The target is Activator of Hsp90 ATPase homologue 1/2-like C-terminal domain-containing protein, from Corynebacterium.

Target sequence: MSEKRASQRKGGGTSVALADARDALDVENFEPTGDIEETDNGRQIVISRELPQAPQVVWGYLADAARISRWFGHCHTMDNPSHMTMVSEDIESSYDVTIAESMPPHYLHLDVNDHQGHDLKLRFYLAEENGQTYLEFHHSVEGVEDQLGLIAPKWELILDRLEIALDGGNINDVRLANYSSQIEHYSGAATLR

Starting minibinder: MTLEELKAEIRAEAEEIGKDVKKGAKYFVRALDKWRGNFELLELIIELREEYKERVRAERAAQ

Predicted complex (target, then binder):
Amino acid sequence: MSEKRASQRKGGGTSVALADARDALDVENFEPTGDIEETDNGRQIVISRELPQAPQVVWGYLADAARISRWFGHCHTMDNPSHMTMVSEDIESSYDVTIAESMPPHYLHLDVNDHQGHDLKLRFYLAEENGQTYLEFHHSVEGVEDQLGLIAPKWELILDRLEIALDGGNINDVRLANYSSQIEHYSGAATLR
Amino acid sequence: MTLEELKAEIRAEAEEIGKDVKKGAKYFVRALDKWRGNFELLELIIELREEYKERVRAERAAQ
């Protein structure tokens, strides 16, 4: 049992529906890496990563639809190149994305419509330190305060997949079920303190 | 806010920005976040960070 699960975890490779079912039954859960922070600009979900690649390399995976498709899902640039559609079946999300501000390779601000009545602000900050990248991700909380336990673990997954893709790995080595224990951390108990 | 009040606040924040860009990546990122939407200040923050990194590199090369 455990040997097959370990092998299957590394191998990826079955239909998303089947992999999700097995993940629910036999799931390693990852510790949260982020929190809800009060900032001068309001409450934000804040998640950070230390990435071994230089900021120019990481930036390419954030600003290029073909590269985004390697870690997020389906990403297609519209006739306006600052406008993208991003779809992930794994997290059951479909986004209309507009690049609102871009200062390569340090800062990317995305306005995101989730087709559920929410207009979201997503921001990626990149800084070089010791030849590597410190990435800080901010996601707006206004209008989705009662959904942080659903939203933030999805972005933990998405950012782990970015890291995996940058390393040339298989993004299906992690599944949403690996993050289910983070729901309590991000839901009301953590944000109300 | 008047223009003069904004200039005084920018000067005070420029001193803090100058310290923050020397402290490390997290402080630099938080300076960008604080001033998001203000393109001129974002450019300043980035420029100061790059100048600091270049100065450090030049000092190491001169050893």

Every structure and outcome here comes from computation, and none rests on a binding measurement.

## Variant 1: A8E, W35Y, R49M

Binder residue R49, in helix 3, hydrogen bonds to the backbone of the target's E128. A8 in helix 1 and W35 in helix 2 have no steady target contact.

Predicted affinity is essentially unchanged, so the starting design remains the baseline. M49 packs on the target's H106 and A127, while the binder's F28 loses those same contacts. One nonpolar side chain may simply be standing in for another.

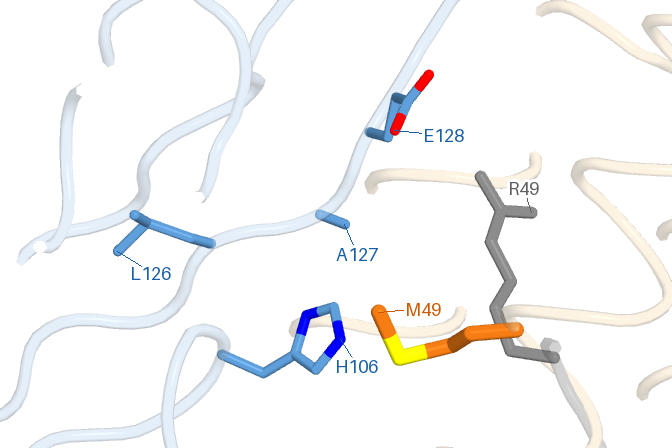
R49M beside target residues H106, A127 and E128, with the old side chain gray, the new one orange and the target's residues blue. Dashes in these pictures mark polar contacts in a single prediction; the text goes by what most predictions agree on, which may be fewer bonds.

## Variant 2: R36Q, L42Y, I46L

The binder's loop residue R36 lies against the target's N41, Y107 and similarly charged R123. In helix 3, L42 packs on target M103 and Y107, and I46 on H106.

The predicted effect is strongly negative, and no reliable binding arrangement emerges. Glutamine should ease the charge repulsion, but any benefit may be outweighed by a bulky tyrosine crowding the M103 patch.

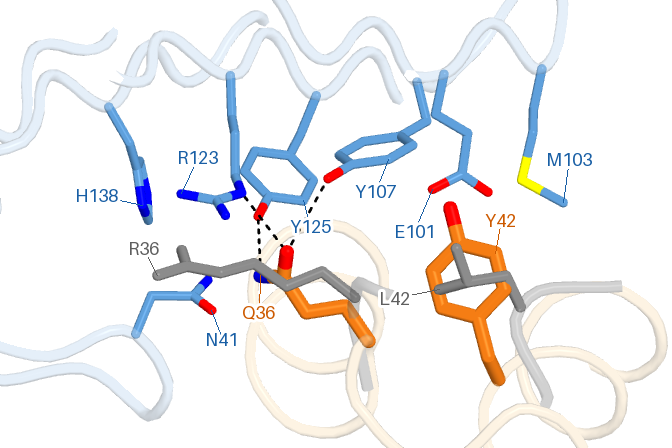
R36Q and L42Y with target residues N41, M103, Y107 and R123.

## Variant 3: A25Y, E43D, K53L

In binder helix 2, A25 packs on the target's E129 and Y134 and makes a backbone hydrogen bond with E129. In helix 3, E43 touches target M103, and K53 forms a salt bridge with E128.

This combination is expected to reduce affinity sharply, and the binder's placement becomes uncertain. Tyrosine may need more room than the alanine site offers, and leucine cannot keep the salt bridge.

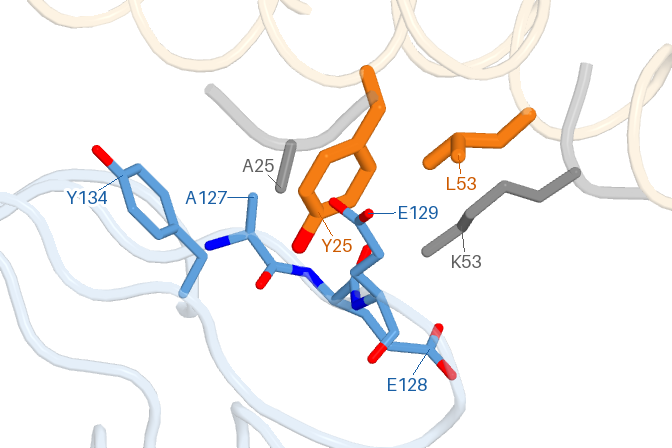
A25Y and K53L, overlaid on the baseline pose, near target residues E128, E129 and Y134.

## Variant 4: D33L, L42M, R49S

D33, in binder helix 2, hydrogen bonds with the target's Y125 and H138 and has a backbone hydrogen bond with N41. L42 rests on target M103 and Y107, and R49 reaches the E128 backbone.

The predicted effect is again strongly negative, with no dependable model of the complex. Leucine cannot reproduce aspartate's side-chain hydrogen bonds, a plausible cause, though serine also shortens the reach of position 49.

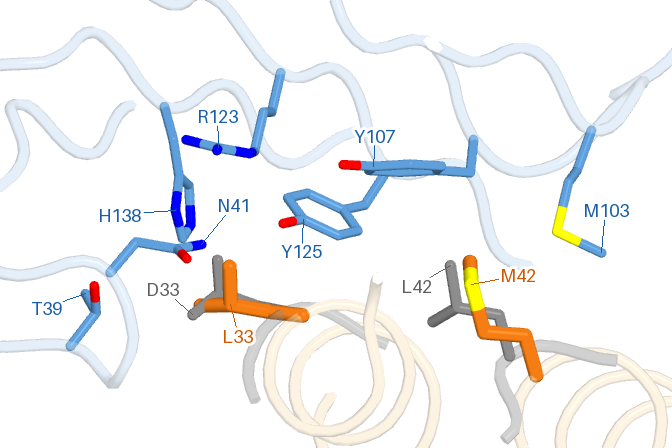
D33L and L42M among target residues N41, M103, Y107, Y125 and H138.

## Variant 5: K26H, R30Y, K34T

All these mutations fall in binder helix 2. K26 packs on the target's Y134, R30 forms salt bridges with E37 and E136, and K34 only grazes D40 and N41.

Expected affinity falls steeply, and the binder has no convincing position. The mutations strip positive charge from a helix facing acidic residues, and losing R30's salt bridges is probably costly.

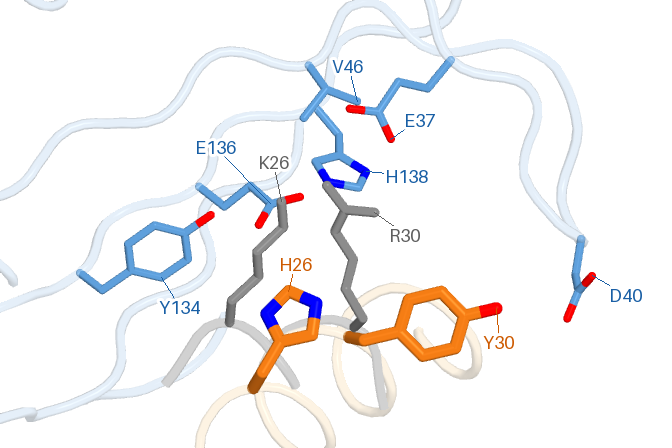
R30Y and K26H, overlaid on the baseline pose, facing target residues E37, Y134 and E136.

## Variant 6: R36K, E43A, I46V

Each mutation shortens a binder side chain: R36 against the target's N41, Y107 and R123, E43 against M103, and I46 against H106.

The predicted effect is negative. K36 adds a hydrogen bond to target N41 but remains near the positive R123. V46 still touches H106, whereas A43 hardly reaches M103 and the binder's L42 loses Y107. Thinner packing along helix 3 may explain the decline.

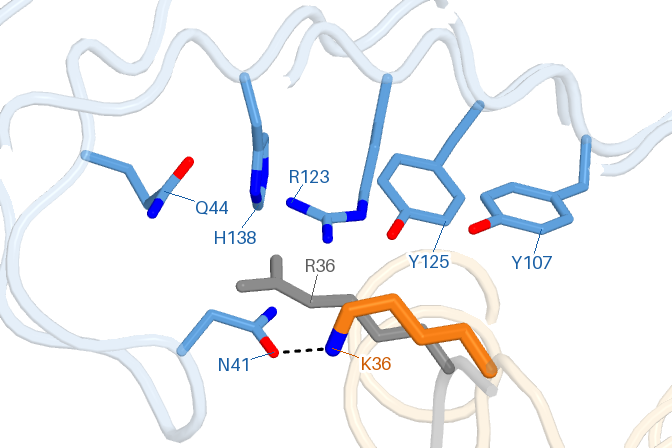
R36K with target residues N41, Y107 and R123.

## Variant 7: V29R, K34G, I46M

V29, in binder helix 2, nestles against the target's Y125, Y134 and E136. K34 brushes D40 and N41, and I46 sits on H106.

These mutations are expected to reduce affinity greatly, and no trustworthy pose is found. Arginine could in principle pair with E136, but it probably fits poorly between the tyrosines. Glycine may also weaken the helix.

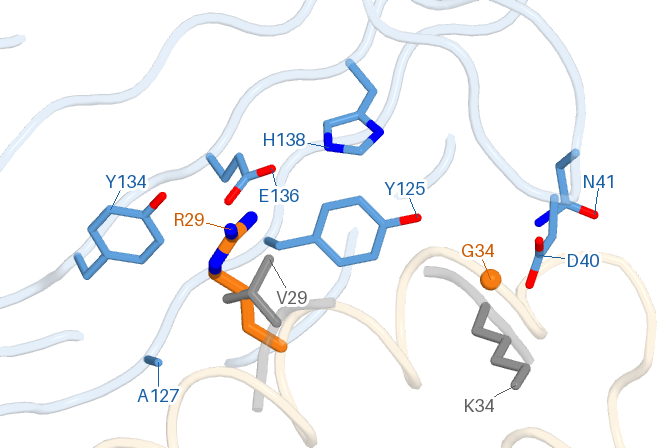
V29R and K34G, overlaid on the baseline pose, near target residues D40, Y125, Y134 and E136.

## Variant 8: E13K, K26I, D33F

The binder's E13, in helix 1, has no lasting target contact. K26 leans on target Y134, and D33 holds the polar contacts with N41, Y125 and H138.

The predicted effect is strongly negative, and the binder shifts. F33 now packs on the target's M103, H106 and Y107, and I26 on Y125, Y134 and E136, while K13 stays free. The new greasy contacts apparently fail to replace the hydrogen bonds of D33.

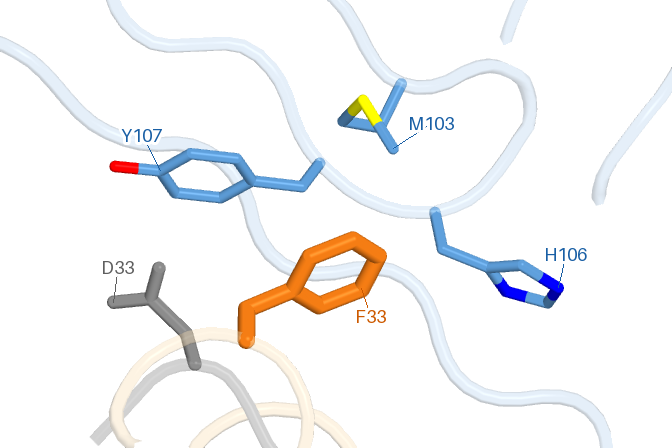
D33F beside target residues M103, H106 and Y107, with the old binder overlaid on the new pose.

## Variant 9: A25K, V29S, R30K

Along binder helix 2, A25 touches the target's E129 and Y134, V29 packs on Y125, Y134 and E136, and R30 pairs with E37 and E136.

A large loss of affinity is predicted, with the docking left unresolved. Serine offers the tyrosines little nonpolar surface. Lysine keeps the charge at position 30, but may span two glutamates less well than arginine's broad tip.

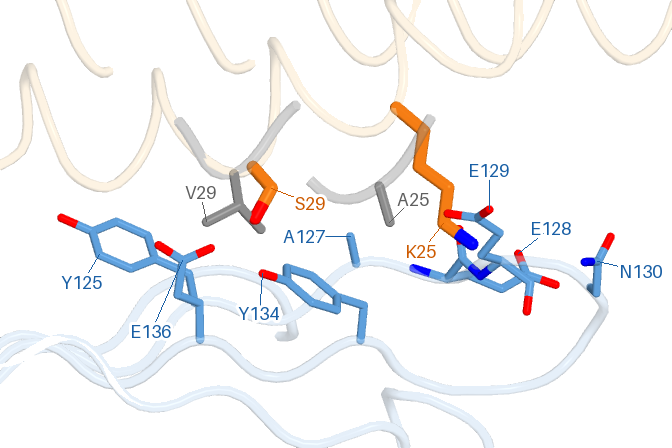
V29S and A25K, overlaid on the baseline pose, with target residues Y125, E129, Y134 and E136.

## Variant 10: K19L, W35Y, R49M

The binder's K19, in the loop before helix 2, and W35 make no steady target contact. R49 hydrogen bonds to the target's E128 backbone.

This set is expected to enhance affinity substantially, and it becomes the baseline. M49 again takes over target H106 and A127 from the binder's F28. Binder K22 gains a salt bridge with target E50 and binder V21 packs on N130, though A25 loses its hydrogen bond with E129.

Variant 1 differs only in carrying A8E instead of K19L, so either K19L helps or A8E masks a gain. L19 itself stays off the target, but it might reposition the start of helix 2.

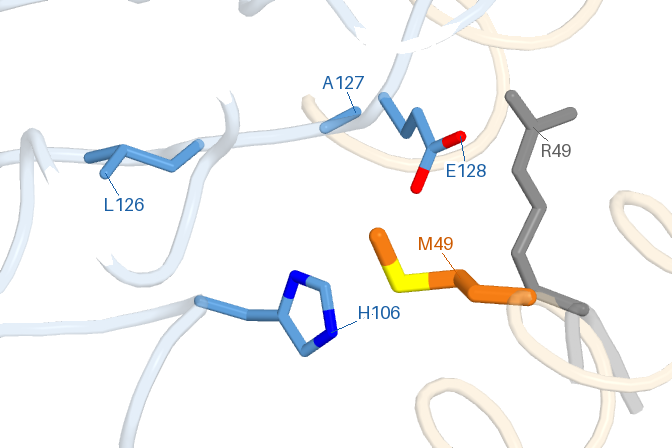
R49M with target residues H106, L126, A127 and E128.

## Variant 11: L41K, L42M, I45V

Of these residues in binder helix 3, only L42 steadily touches the target, at M103 and Y107.

The predicted effect is positive, and all three mutations join the baseline. M42 keeps the same partners, while the binder's K41 and V45 remain off the interface. Binder K22 replaces A25 against target E129. Flexible methionine may fit its patch better, but the contacts do not clearly explain the gain. The result does suggest that L42M was not the main trouble in variant 4.

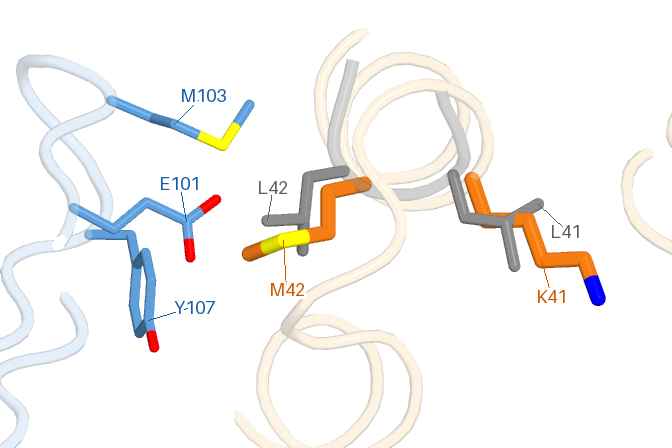
L42M and L41K near target residues E101, M103 and Y107.

## Variant 12: K26L, K34E, M49K

In the baseline, binder K26 packs on the target's Y134, K34 on D40, and M49 on H106 and A127.

The variant is expected to reduce affinity, so it is set aside. L26 keeps Y134, and K49 hydrogen bonds to target H106 and the L126 backbone but loses A127. E34 puts a negative charge beside target D40, and binder D33 loses a hydrogen bond to neighboring N41. That repulsion may outweigh the new bonds.

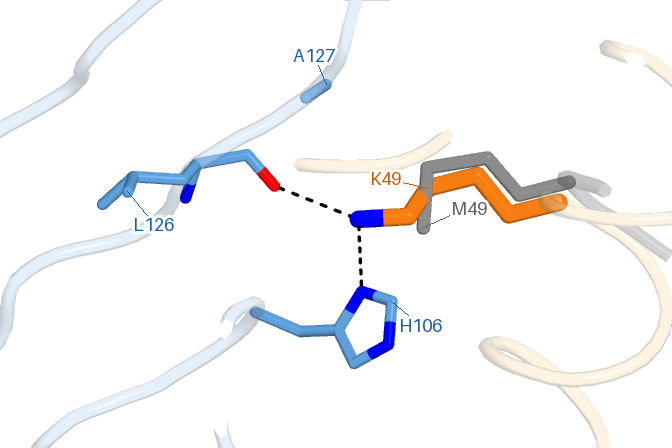
M49K beside target residues H106, L126 and A127.

## Variant 13: V29S, D33A, M49K

Binder V29 and D33 both lie against the target's Y125, with D33 also hydrogen bonding to it and to N41. M49 covers H106 and A127.

The predicted effect is heavily negative, and no credible pose remains. Variant 12 held a pose with M49K, so suspicion falls on the loss of nonpolar packing and hydrogen bonds around Y125.

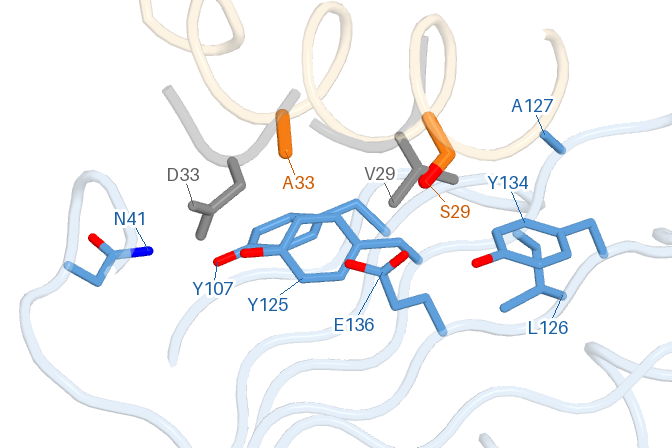
D33A and V29S with target residues N41, Y125, Y134 and E136.

## Variant 14: V21L, A25Q, M42S

Early in binder helix 2, V21 touches the target's N130 and A25 touches Y134. M42 packs on M103 and Y107.

Predicted affinity drops markedly, and the complex cannot be modelled with confidence. Larger side chains may crowd one end of the interface, while serine likely leaves a gap at the other.

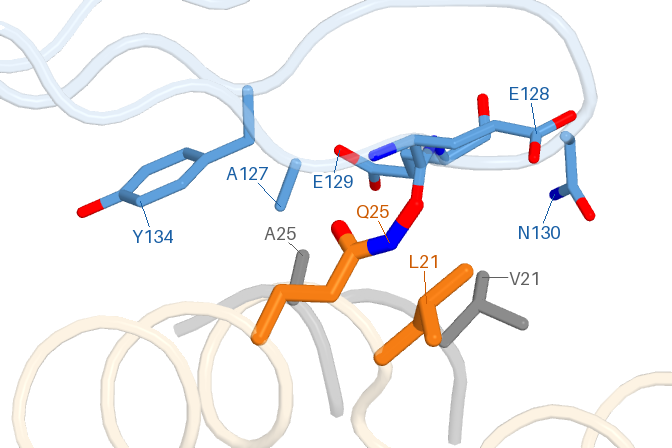
A25Q and V21L near target residues E129, N130 and Y134.

## Variant 15: A25K, I46V, R60L

Binder A25 rests on the target's Y134 and I46 on H106. R60, late in helix 3, hydrogen bonds to N130.

The predicted effect is strongly negative. K25 forms salt bridges with target E50 and E129, but the binder's K22 loses both residues and K26 leaves Y134 for E37. V46 keeps H106, while L60 loses contact. The new lysine seems to displace existing interactions more than add to them.

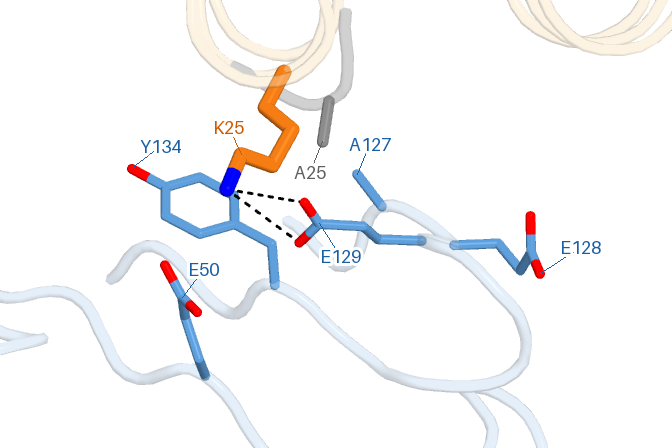
A25K among target residues E50, E129 and Y134.

## Variant 16: V29S, K34E, M49K

Binder V29 sits against the target's Y125, Y134 and E136, K34 against D40, and M49 against H106 and A127.

The combination is expected to reduce affinity severely, and the binder adopts a different pose. S29 touches target T39, E34 has no steady partner, and K49 pairs with E37 and E136. Variant 12 shares K34E and M49K and suffers less, which points to V29 as an anchor, although that variant also carries K26L.

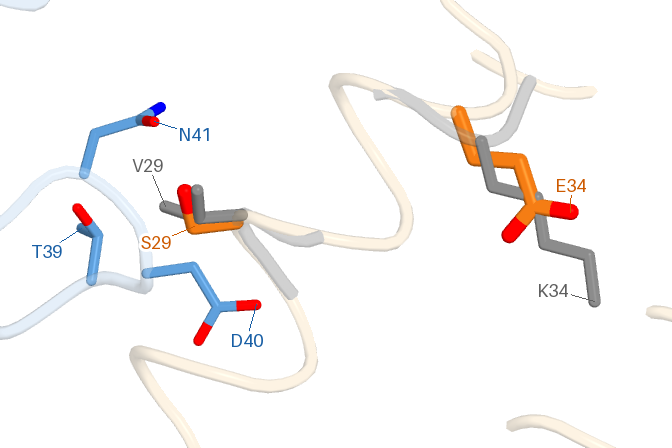
V29S and K34E near target residues T39, D40 and N41, with the old binder overlaid on the new pose.

## What the target wants

The best design is variant 11, which adds K19L, W35Y, L41K, L42M, I45V and R49M to the start. Its interface is confidently modelled, and its predicted affinity is much higher.

Final sequence: MTLEELKAEIRAEAEEIGLDVKKGAKYFVRALDKYRGNFEKMELVIELMEEYKERVRAERAAQ

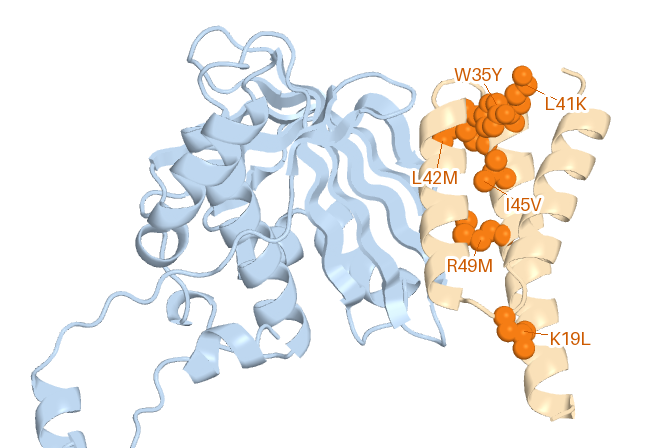
The final complex, with the target pale blue, the binder pale orange and the side chains that differ from the start as orange spheres.

Because mutations come in groups, preferences at single positions are inferences. On binder helix 2, the predictions favor a small A25 against target Y134, a compact nonpolar V29 between Y125 and Y134, and D33 hydrogen bonding to N41 and Y125. Positive side chains suit the surrounding acidic residues: binder K22 meets target E50, R30 meets E37 and E136, and K34 meets D40.

On helix 3, they favor nonpolar packing, with F39 and M42 on target M103, I46 on H106, and M49 on H106 and A127. Binder K53 and R60 add polar links to target E128 and N130. Positions off the interface, such as 19, may matter too.

The predictions argue against enlarging binder position 25, making 29 polar, removing the aspartate at 33 or the arginine at 30, and placing an acid at 34. New salt bridges or hydrophobic contacts appear to be a poor trade when they displace the ones already holding the binder in place.